# Changing a minibinder against a Streptomyces PqqD family protein

The target is a PqqD family protein from Streptomyces: MPDLHPASTVHATITERGGMLLDVRGRGRWYALTGSGALWWRHLAKGATADEAADAVAAHFGSDPERVRADMRNLARELQDRRLLHVYSRGRWHR

The starting minibinder is: MTRKEAEELAKEILKEAEEEVKSDKEFALRIVKKLAEKGISKDLIEGKLGFLSPEEKKEVEEYLNQ

This is the structural model for those sequences.
Amino acid sequence: MPDLHPASTVHATITERGGMLLDVRGRGRWYALTGSGALWWRHLAKGATADEAADAVAAHFGSDPERVRADMRNLARELQDRRLLHVYSRGRWHR
Amino acid sequence: MTRKEAEELAKEILKEAEEEVKSDKEFALRIVKKLAEKGISKDLIEGKLGFLSPEEKKEVEEYLNQ
Repeated sequence: MPDLHPASTVHATITERGGMLLDVRGRGRWYALTGSGALWWRHLAKGATADEAADAVAAHFGSDPERVRADMRNLARELQDRRLLHVYSRGRWHR
Repeated sequence: MTRKEAEELAKEILKEAEEEVKSDKEFALRIVKKLAEKGISKDLIEGKLGFLSPEEKKEVEEYLNQ
């Protein structure tokens, strides 16, 4: 998976059981995240790659890493479709 | 709504939902209901994310369309 990063327009609140995202564009749209998706998002926000984040989620829940990577790929696609995540190259954000 | 206000609301809702349900299956629906109870317009609440089962997504959609 490419490097994915939270969009700057997203306010995230993450706990151990789940999370909520607020997209501040327009009227403001709220999204609910499950515990695994919220934990994955937290790792991404701290700079993990998508696969590193998925592996951390798998370790936390005792789940099959390949299944978790596939699940997070689906979540990432949904979040990208809603413009809550975007592809990021480390060199492009040093301005 | 300011970023701080949004964070405070989200923390309140997540804490309340965590105390009220024990399984992840009901957690998303509880969050959605809490958002609506706090006055967020239902058309501004997204209930379809990739980890919900088809049944859970249907439940959330039915609630939001009331």

All structures and changes in binding described here are computed predictions, not measurements.

## 1. A6I/L14F

Is the A6I/L14F variant a poorer binder than the baseline, the best design so far?

Result: Yes, it is predicted to be far poorer, so the starting design remains the baseline. Both changes enlarge side chains in the binder's first helix. Ile6 keeps alanine's contact with target Trp30 and adds Leu22, while Phe14 meets target Thr13, Thr15, Gly19 and Met20, as leucine does. However, binder Ala10 and Ile13 lose target Met20, suggesting that the added bulk unseats the helix.

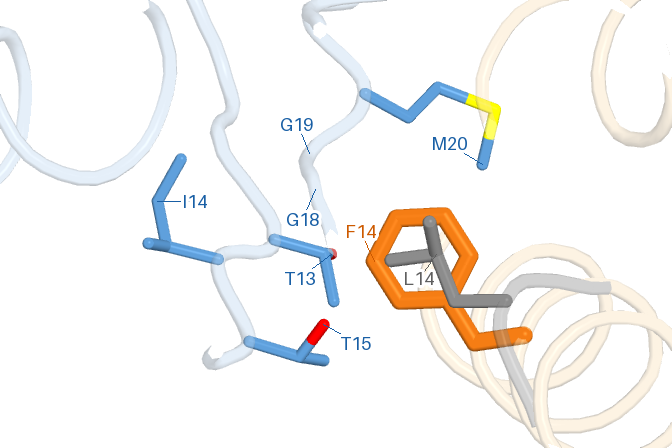
L14F beside target Thr13, Thr15, Gly19 and Met20, with the old side chain gray, the new one orange and the target's residues blue. Here and below, any dashes link polar atoms that lie close in one sampled model; the description keeps to bonds found in a majority of the models.

## 2. L49E/F51K

Does L49E/F51K tend to improve or spoil predicted binding?

Result: It spoils it badly and is dropped. In the binder's long loop, Leu49 rests on target Tyr31 and Leu33, and Phe51 on target Asp71 and Met72. The variant has no reliable pose, perhaps because two charges replace hydrophobic anchors.

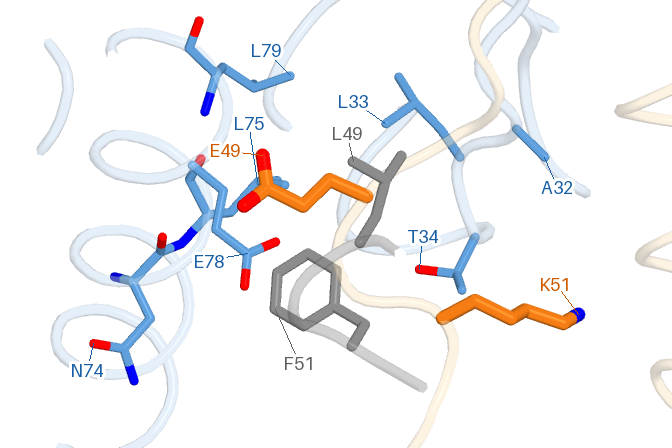
L49E/F51K laid onto the baseline pose, near target Leu33, Leu75 and Glu78.

## 3. A10I/L49V

In the model, does A10I/L49V tighten or loosen the complex?

Result: It loosens it greatly, and the baseline stands. Binder Ala10, in the first helix, sits against target Thr13, Met20 and Trp30. Isoleucine may crowd that spot, and valine may lack Leu49's reach, but the pose is too uncertain to tell.

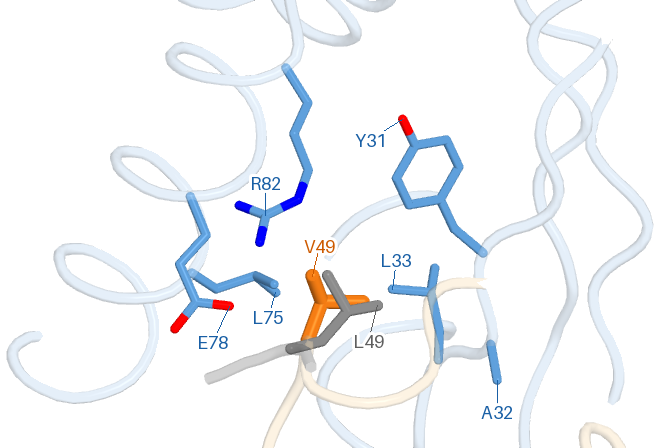
L49V near target Tyr31, Leu33 and Leu75.

## 4. L49E/L64I

Is the L49E/L64I variant a poorer binder than the baseline?

Result: Yes, it is predicted to be poorer and is discarded. Binder Glu49 gives up leucine's packing on target Tyr31 and Leu33 and only grazes Ala32 and Thr34. Position 64, in the binder's third helix, has no lasting target contact either way, so the lost hydrophobic packing is the likelier cause.

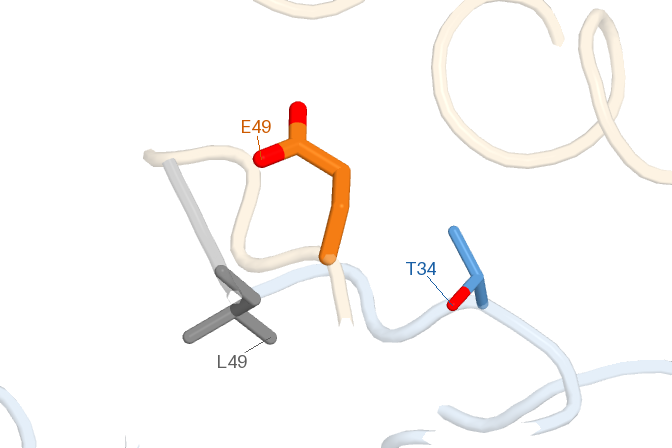
L49E near target Thr34, with the old binder laid onto the new pose.

## 5. E18D/D43Y

Would E18D/D43Y be expected to improve or spoil binding?

Result: It is expected to spoil it, so neither change is kept. In the binder's first helix, Asp18 stays against target Arg17 and adds a salt bridge. In the loop, Tyr43 keeps the backbone hydrogen bond to target Arg29 but trades aspartate's salt bridge with Arg27 for packing. Binder Leu49 also loses target Leu33, and Phe51 loses target Asp71. The losses along the loop seem to outweigh the gain.

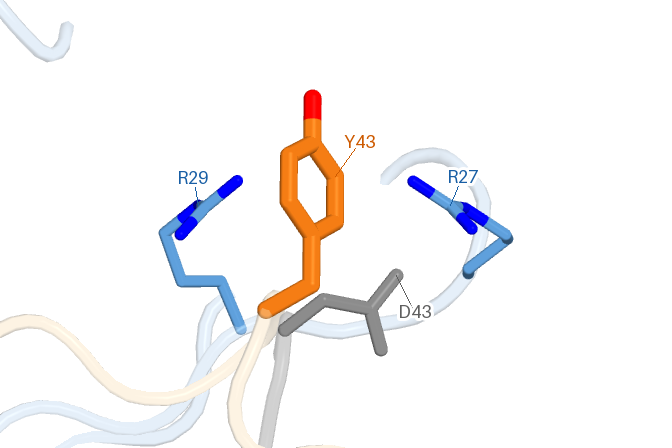
D43Y beside target Arg27 and Arg29.

## 6. A6V/E18K

Does A6V/E18K tighten or loosen the modelled complex?

Result: It loosens the modelled complex and is set aside. Binder Val6 adds target Leu22 to the existing Trp30 contact. Binder Lys18 lies against target Arg17, as glutamate does, but now brings two positive charges together. Repulsion there or crowding at position 6 could be responsible.

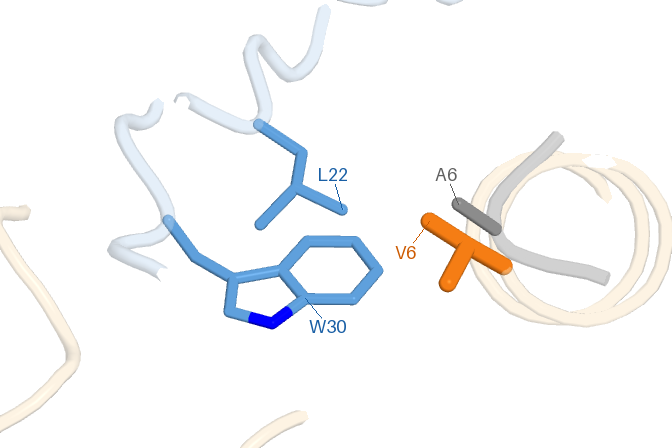
A6V beside target Leu22 and Trp30.

## 7. S41L/L44M

Is the S41L/L44M variant a poorer binder than the baseline?

Result: No, it is predicted to be about equivalent, and the baseline stays. Binder loop position 41 only brushes target Arg27, whether serine or leucine. Met44 keeps leucine's packing on target Arg27, adds Gly28 and preserves the backbone hydrogen bond with Trp30. That bond needs no particular side chain, which may explain the tolerance.

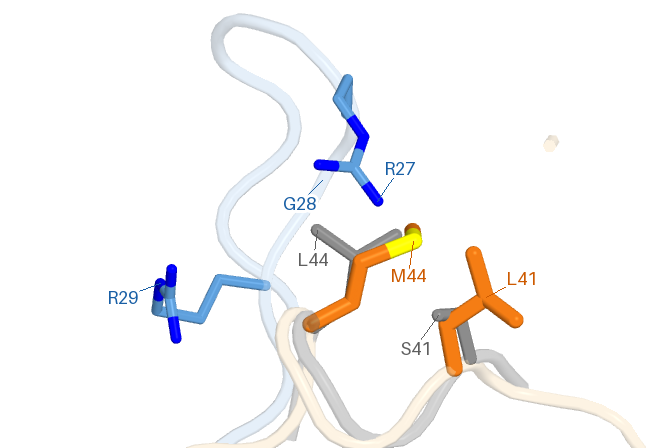
S41L/L44M near target Arg27, Gly28 and Arg29.

## 8. A6P/L14Y

Does A6P/L14Y tend to improve or spoil predicted binding?

Result: It spoils it severely and is dropped. No dependable pose emerges. Proline lacks the backbone hydrogen a helix needs and may distort the binder's first helix near target Trp30. Tyrosine may be too large for Leu14's place by target Gly19 and Met20.

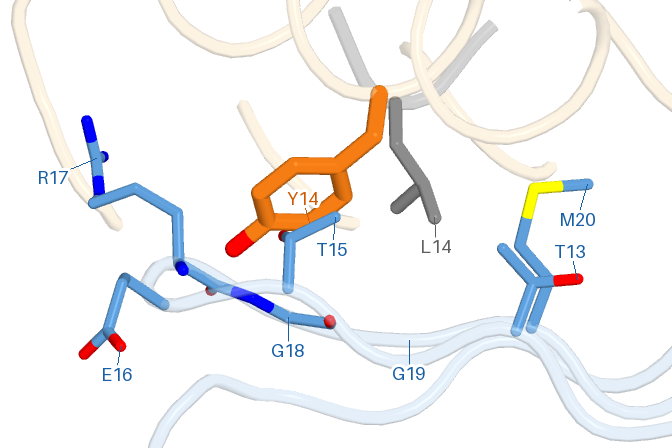
L14Y laid onto the baseline pose, near target Thr13, Thr15, Gly19 and Met20.

## 9. R30K/K48M

In the model, does R30K/K48M tighten or loosen the complex?

Result: It tightens the modelled complex and becomes the baseline. In the binder's loop, Lys48 hardly reaches target Glu78 and Arg82, whereas Met48 settles on target Ala32 and Thr34. Position 30, in the binder's second helix, makes no consistent target contact before or after. Binder Glu18 and Glu46 gain salt bridges with target Arg17 and Arg29 respectively, while Leu49 loses target Leu33. Methionine's nonpolar packing plausibly helps, though neither change is tested alone.

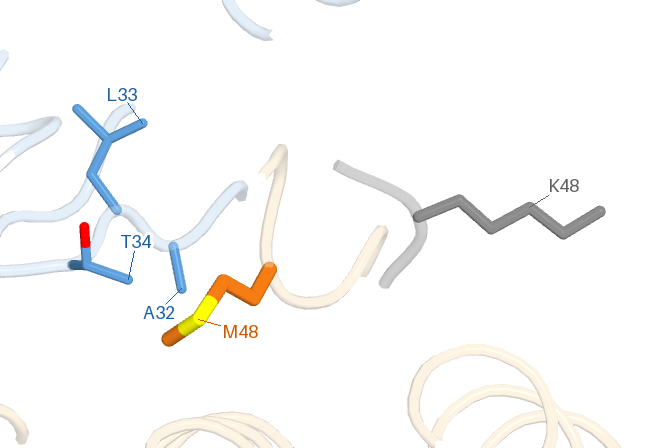
K48M beside target Ala32, Leu33 and Thr34, with the old binder laid onto the new pose.

## 10. A28L/M48A

Is the A28L/M48A variant a poorer binder than the new baseline?

Result: No, it is predicted to be a better binder, and both changes carry forward. Binder Ala28, in the second helix, has no stable target contact, but Leu28 covers target Ala32, Leu33 and Thr34, while Ala48 gives up methionine's contacts there. Binder Glu46 gains a backbone hydrogen bond with target Ala32 and packing on Arg82, and Leu49 regains target Leu33. The two salt bridges gained in variant 9 disappear. This patch may be better filled from a firm helix than from a flexible loop.

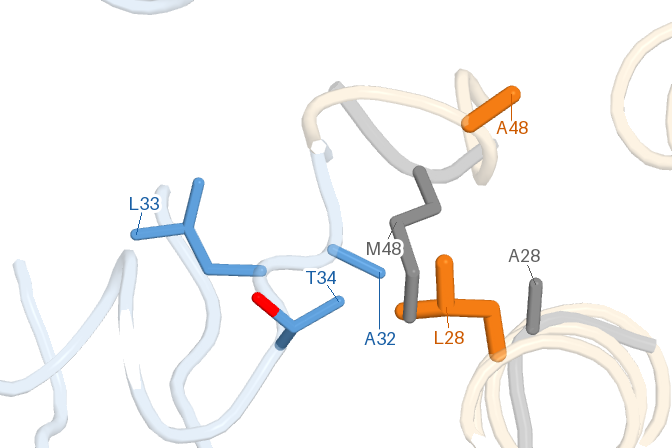
A28L/M48A beside target Ala32, Leu33 and Thr34.

## 11. L49E/F51K

On this baseline, would L49E/F51K be expected to improve or spoil binding?

Result: It is expected to spoil it and is again discarded. Binder Leu49 now packs against target Tyr31, Leu33, Glu78 and Arg82; Glu49 trades these for packing and a hydrogen bond with Thr34. Of Phe51's target partners, Asp71, Met72 and Leu75, Lys51 keeps only Asp71. Binder Ala6 also loses target His11. New polar bonds, including binder Glu46 to target Arg29 and binder Ala48 to target Ala32, apparently cannot replace the hydrophobic packing.

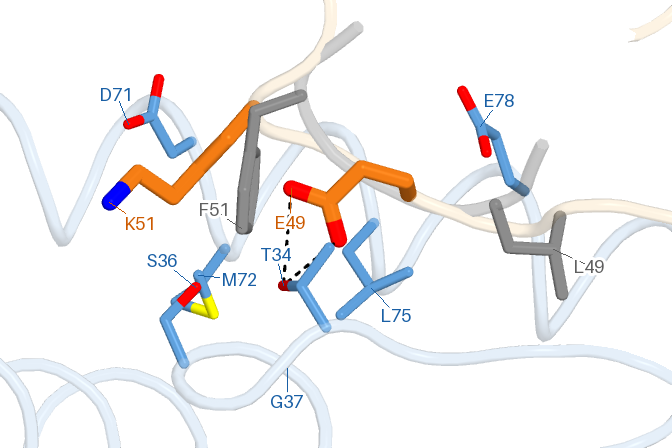
L49E/F51K near target Thr34, Asp71, Met72 and Leu75.

## 12. L28E/L44M

Does L28E/L44M tighten or loosen the modelled complex?

Result: It loosens the modelled complex greatly, and the baseline stands. Binder Glu28 keeps leucine's three target partners and adds a hydrogen bond to the backbone of Thr34, while Met44 swaps target Arg29 for Gly28. Binder Glu46 gains a salt bridge with target Arg29 but loses its backbone bond with Ala32, and binder Asp24 loses target Thr34. Since Met44 is tolerated in variant 7, the likelier cause is a charge at position 28 pressed against a largely nonpolar patch.

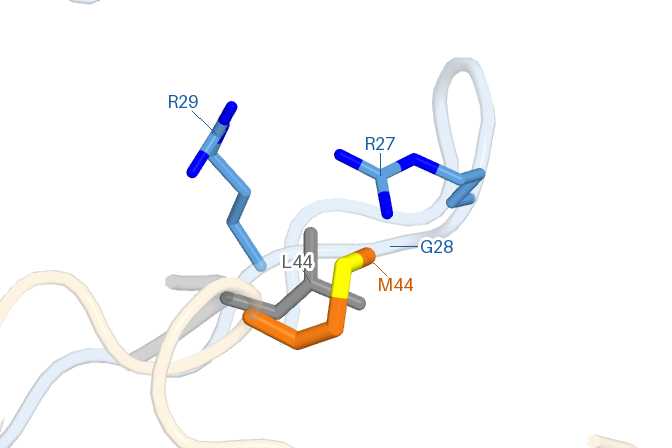
L44M beside target Arg27, Gly28 and Arg29.

## 13. R3S/A10V

Is the R3S/A10V variant a poorer binder than the baseline?

Result: Yes, it is predicted to be much poorer and is dropped. In the binder's first helix, Arg3 packs against and hydrogen bonds to target His11, which the short Ser3 scarcely reaches. Val10 adds target Trp30 to alanine's Thr13 and Met20 contacts, yet binder Ala6 loses target His11 and Leu9 loses target Trp30. Losing arginine, adding bulk or both may shift the helix.

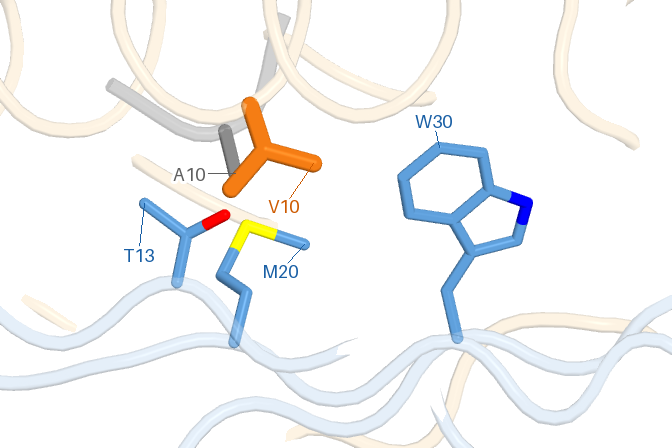
A10V beside target Thr13, Met20 and Trp30.

## 14. A10R/L49E

Does A10R/L49E tend to improve or spoil predicted binding?

Result: It spoils it badly, and neither change is kept. The model cannot place this variant reliably. A long, charged arginine probably does not fit binder Ala10's spot against target Thr13 and Met20, and glutamate again removes Leu49's hydrophobic side chain.

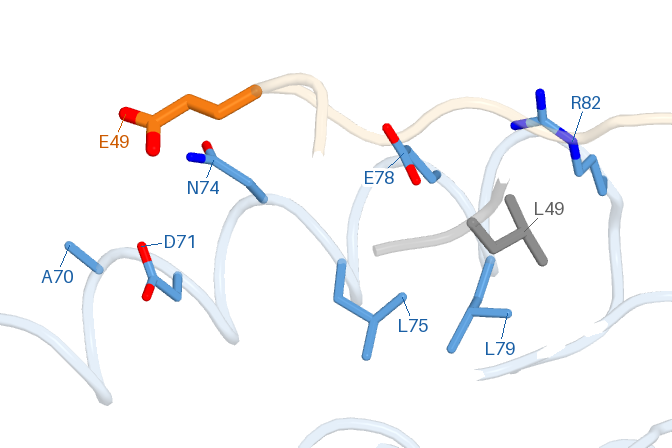
L49E laid onto the baseline pose, near target Leu75, Glu78 and Arg82.

## 15. L44Q/F51D

In the model, does L44Q/F51D tighten or loosen the complex?

Result: It loosens it, and the baseline stands. Binder Gln44 keeps the backbone bond with target Trp30 and adds hydrogen bonds to the backbone of Arg27 and Gly28. Binder Asp51 hydrogen bonds to target Thr34 and Ser36, but loses Met72 and Leu75 and sits near the likewise negative Asp71. Binder Glu46 loses its salt bridge with target Arg82, and Gly47 takes over its backbone bond with target Ala32. Lost packing and charge repulsion probably outweigh the added hydrogen bonds.

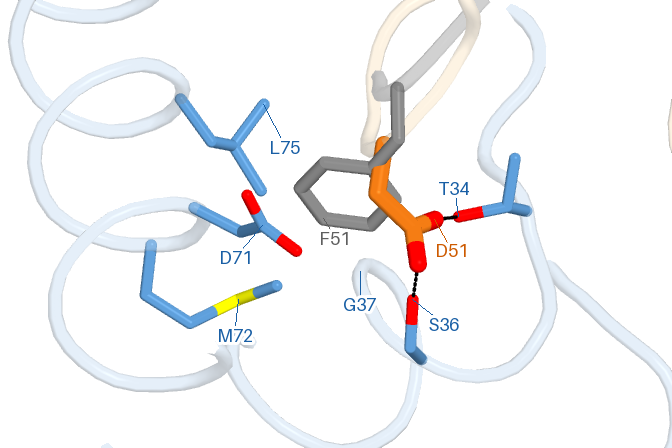
F51D near target Thr34, Ser36, Asp71, Met72 and Leu75.

## 16. L14H/F51L

Is the L14H/F51L variant a poorer binder than the baseline?

Result: Yes, it is predicted to be far poorer and is discarded. Histidine puts a polar ring where binder Leu14 meets target Thr13, Thr15, Gly19 and Met20, and leucine may cover target Met72 and Leu75 less fully than Phe51. With no trustworthy pose, both explanations remain tentative.

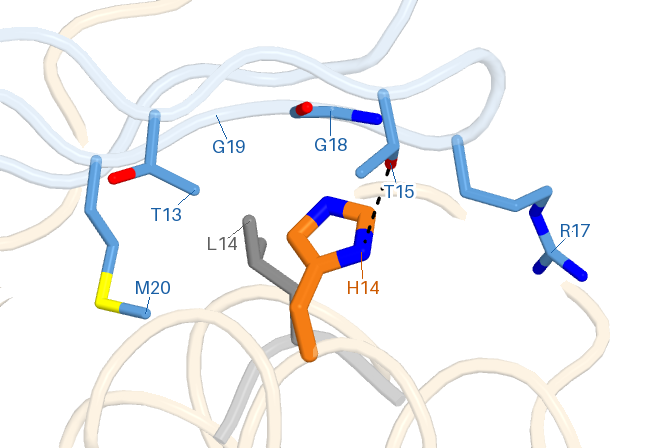
L14H near target Thr13, Thr15, Gly19 and Met20.

## What does this target want from a binder?

The best design is variant 10, which carries A28L/R30K/K48A relative to the start and is predicted to bind far better: MTRKEAEELAKEILKEAEEEVKSDKEFLLKIVKKLAEKGISKDLIEGALGFLSPEEKKEVEEYLNQ

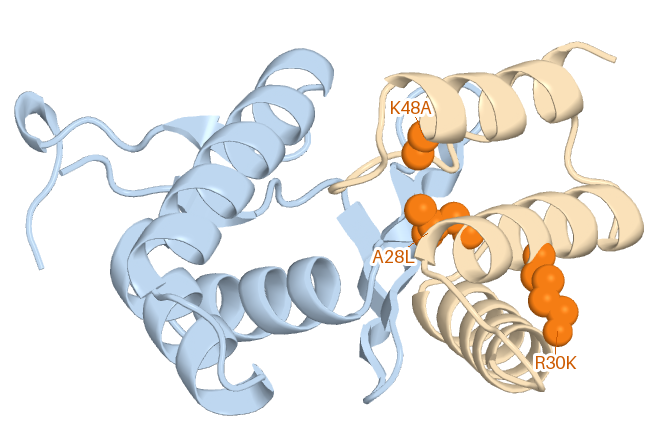
The final complex, with the target pale blue, the binder pale orange and side chains that differ from the start as orange spheres.

Because every variant pairs two changes, preferences at single positions are inferences. In the binder's first helix, the predictions favor small alanines at 6 and 10, Leu14 against target Met20 and its neighbors, and Arg3 reaching target His11. In the second helix, they favor hydrophobic Leu28 over target Ala32, Leu33 and Thr34, paired with a small residue at loop position 48. Binder Leu9, Ile13, Ile31, Leu35 and Ile40, never varied, complete the nonpolar cover of target Met20 and Trp30.

In the binder's loop, the predictions favor hydrophobic Leu49 on target Tyr31 and Leu33, and aromatic Phe51 on target Met72 and Leu75. Binder residues 44 and 46 supply backbone hydrogen bonds to target Trp30 and Ala32, with leucine or methionine acceptable at 44. Acidic binder residues at 18, 43 and 46 suit target Arg17, Arg27 and Arg82 respectively.

The predictions disfavor extra bulk at binder positions 6, 10 and 14, and charges at 28, 49 and 51, even where those charges bring new hydrogen bonds.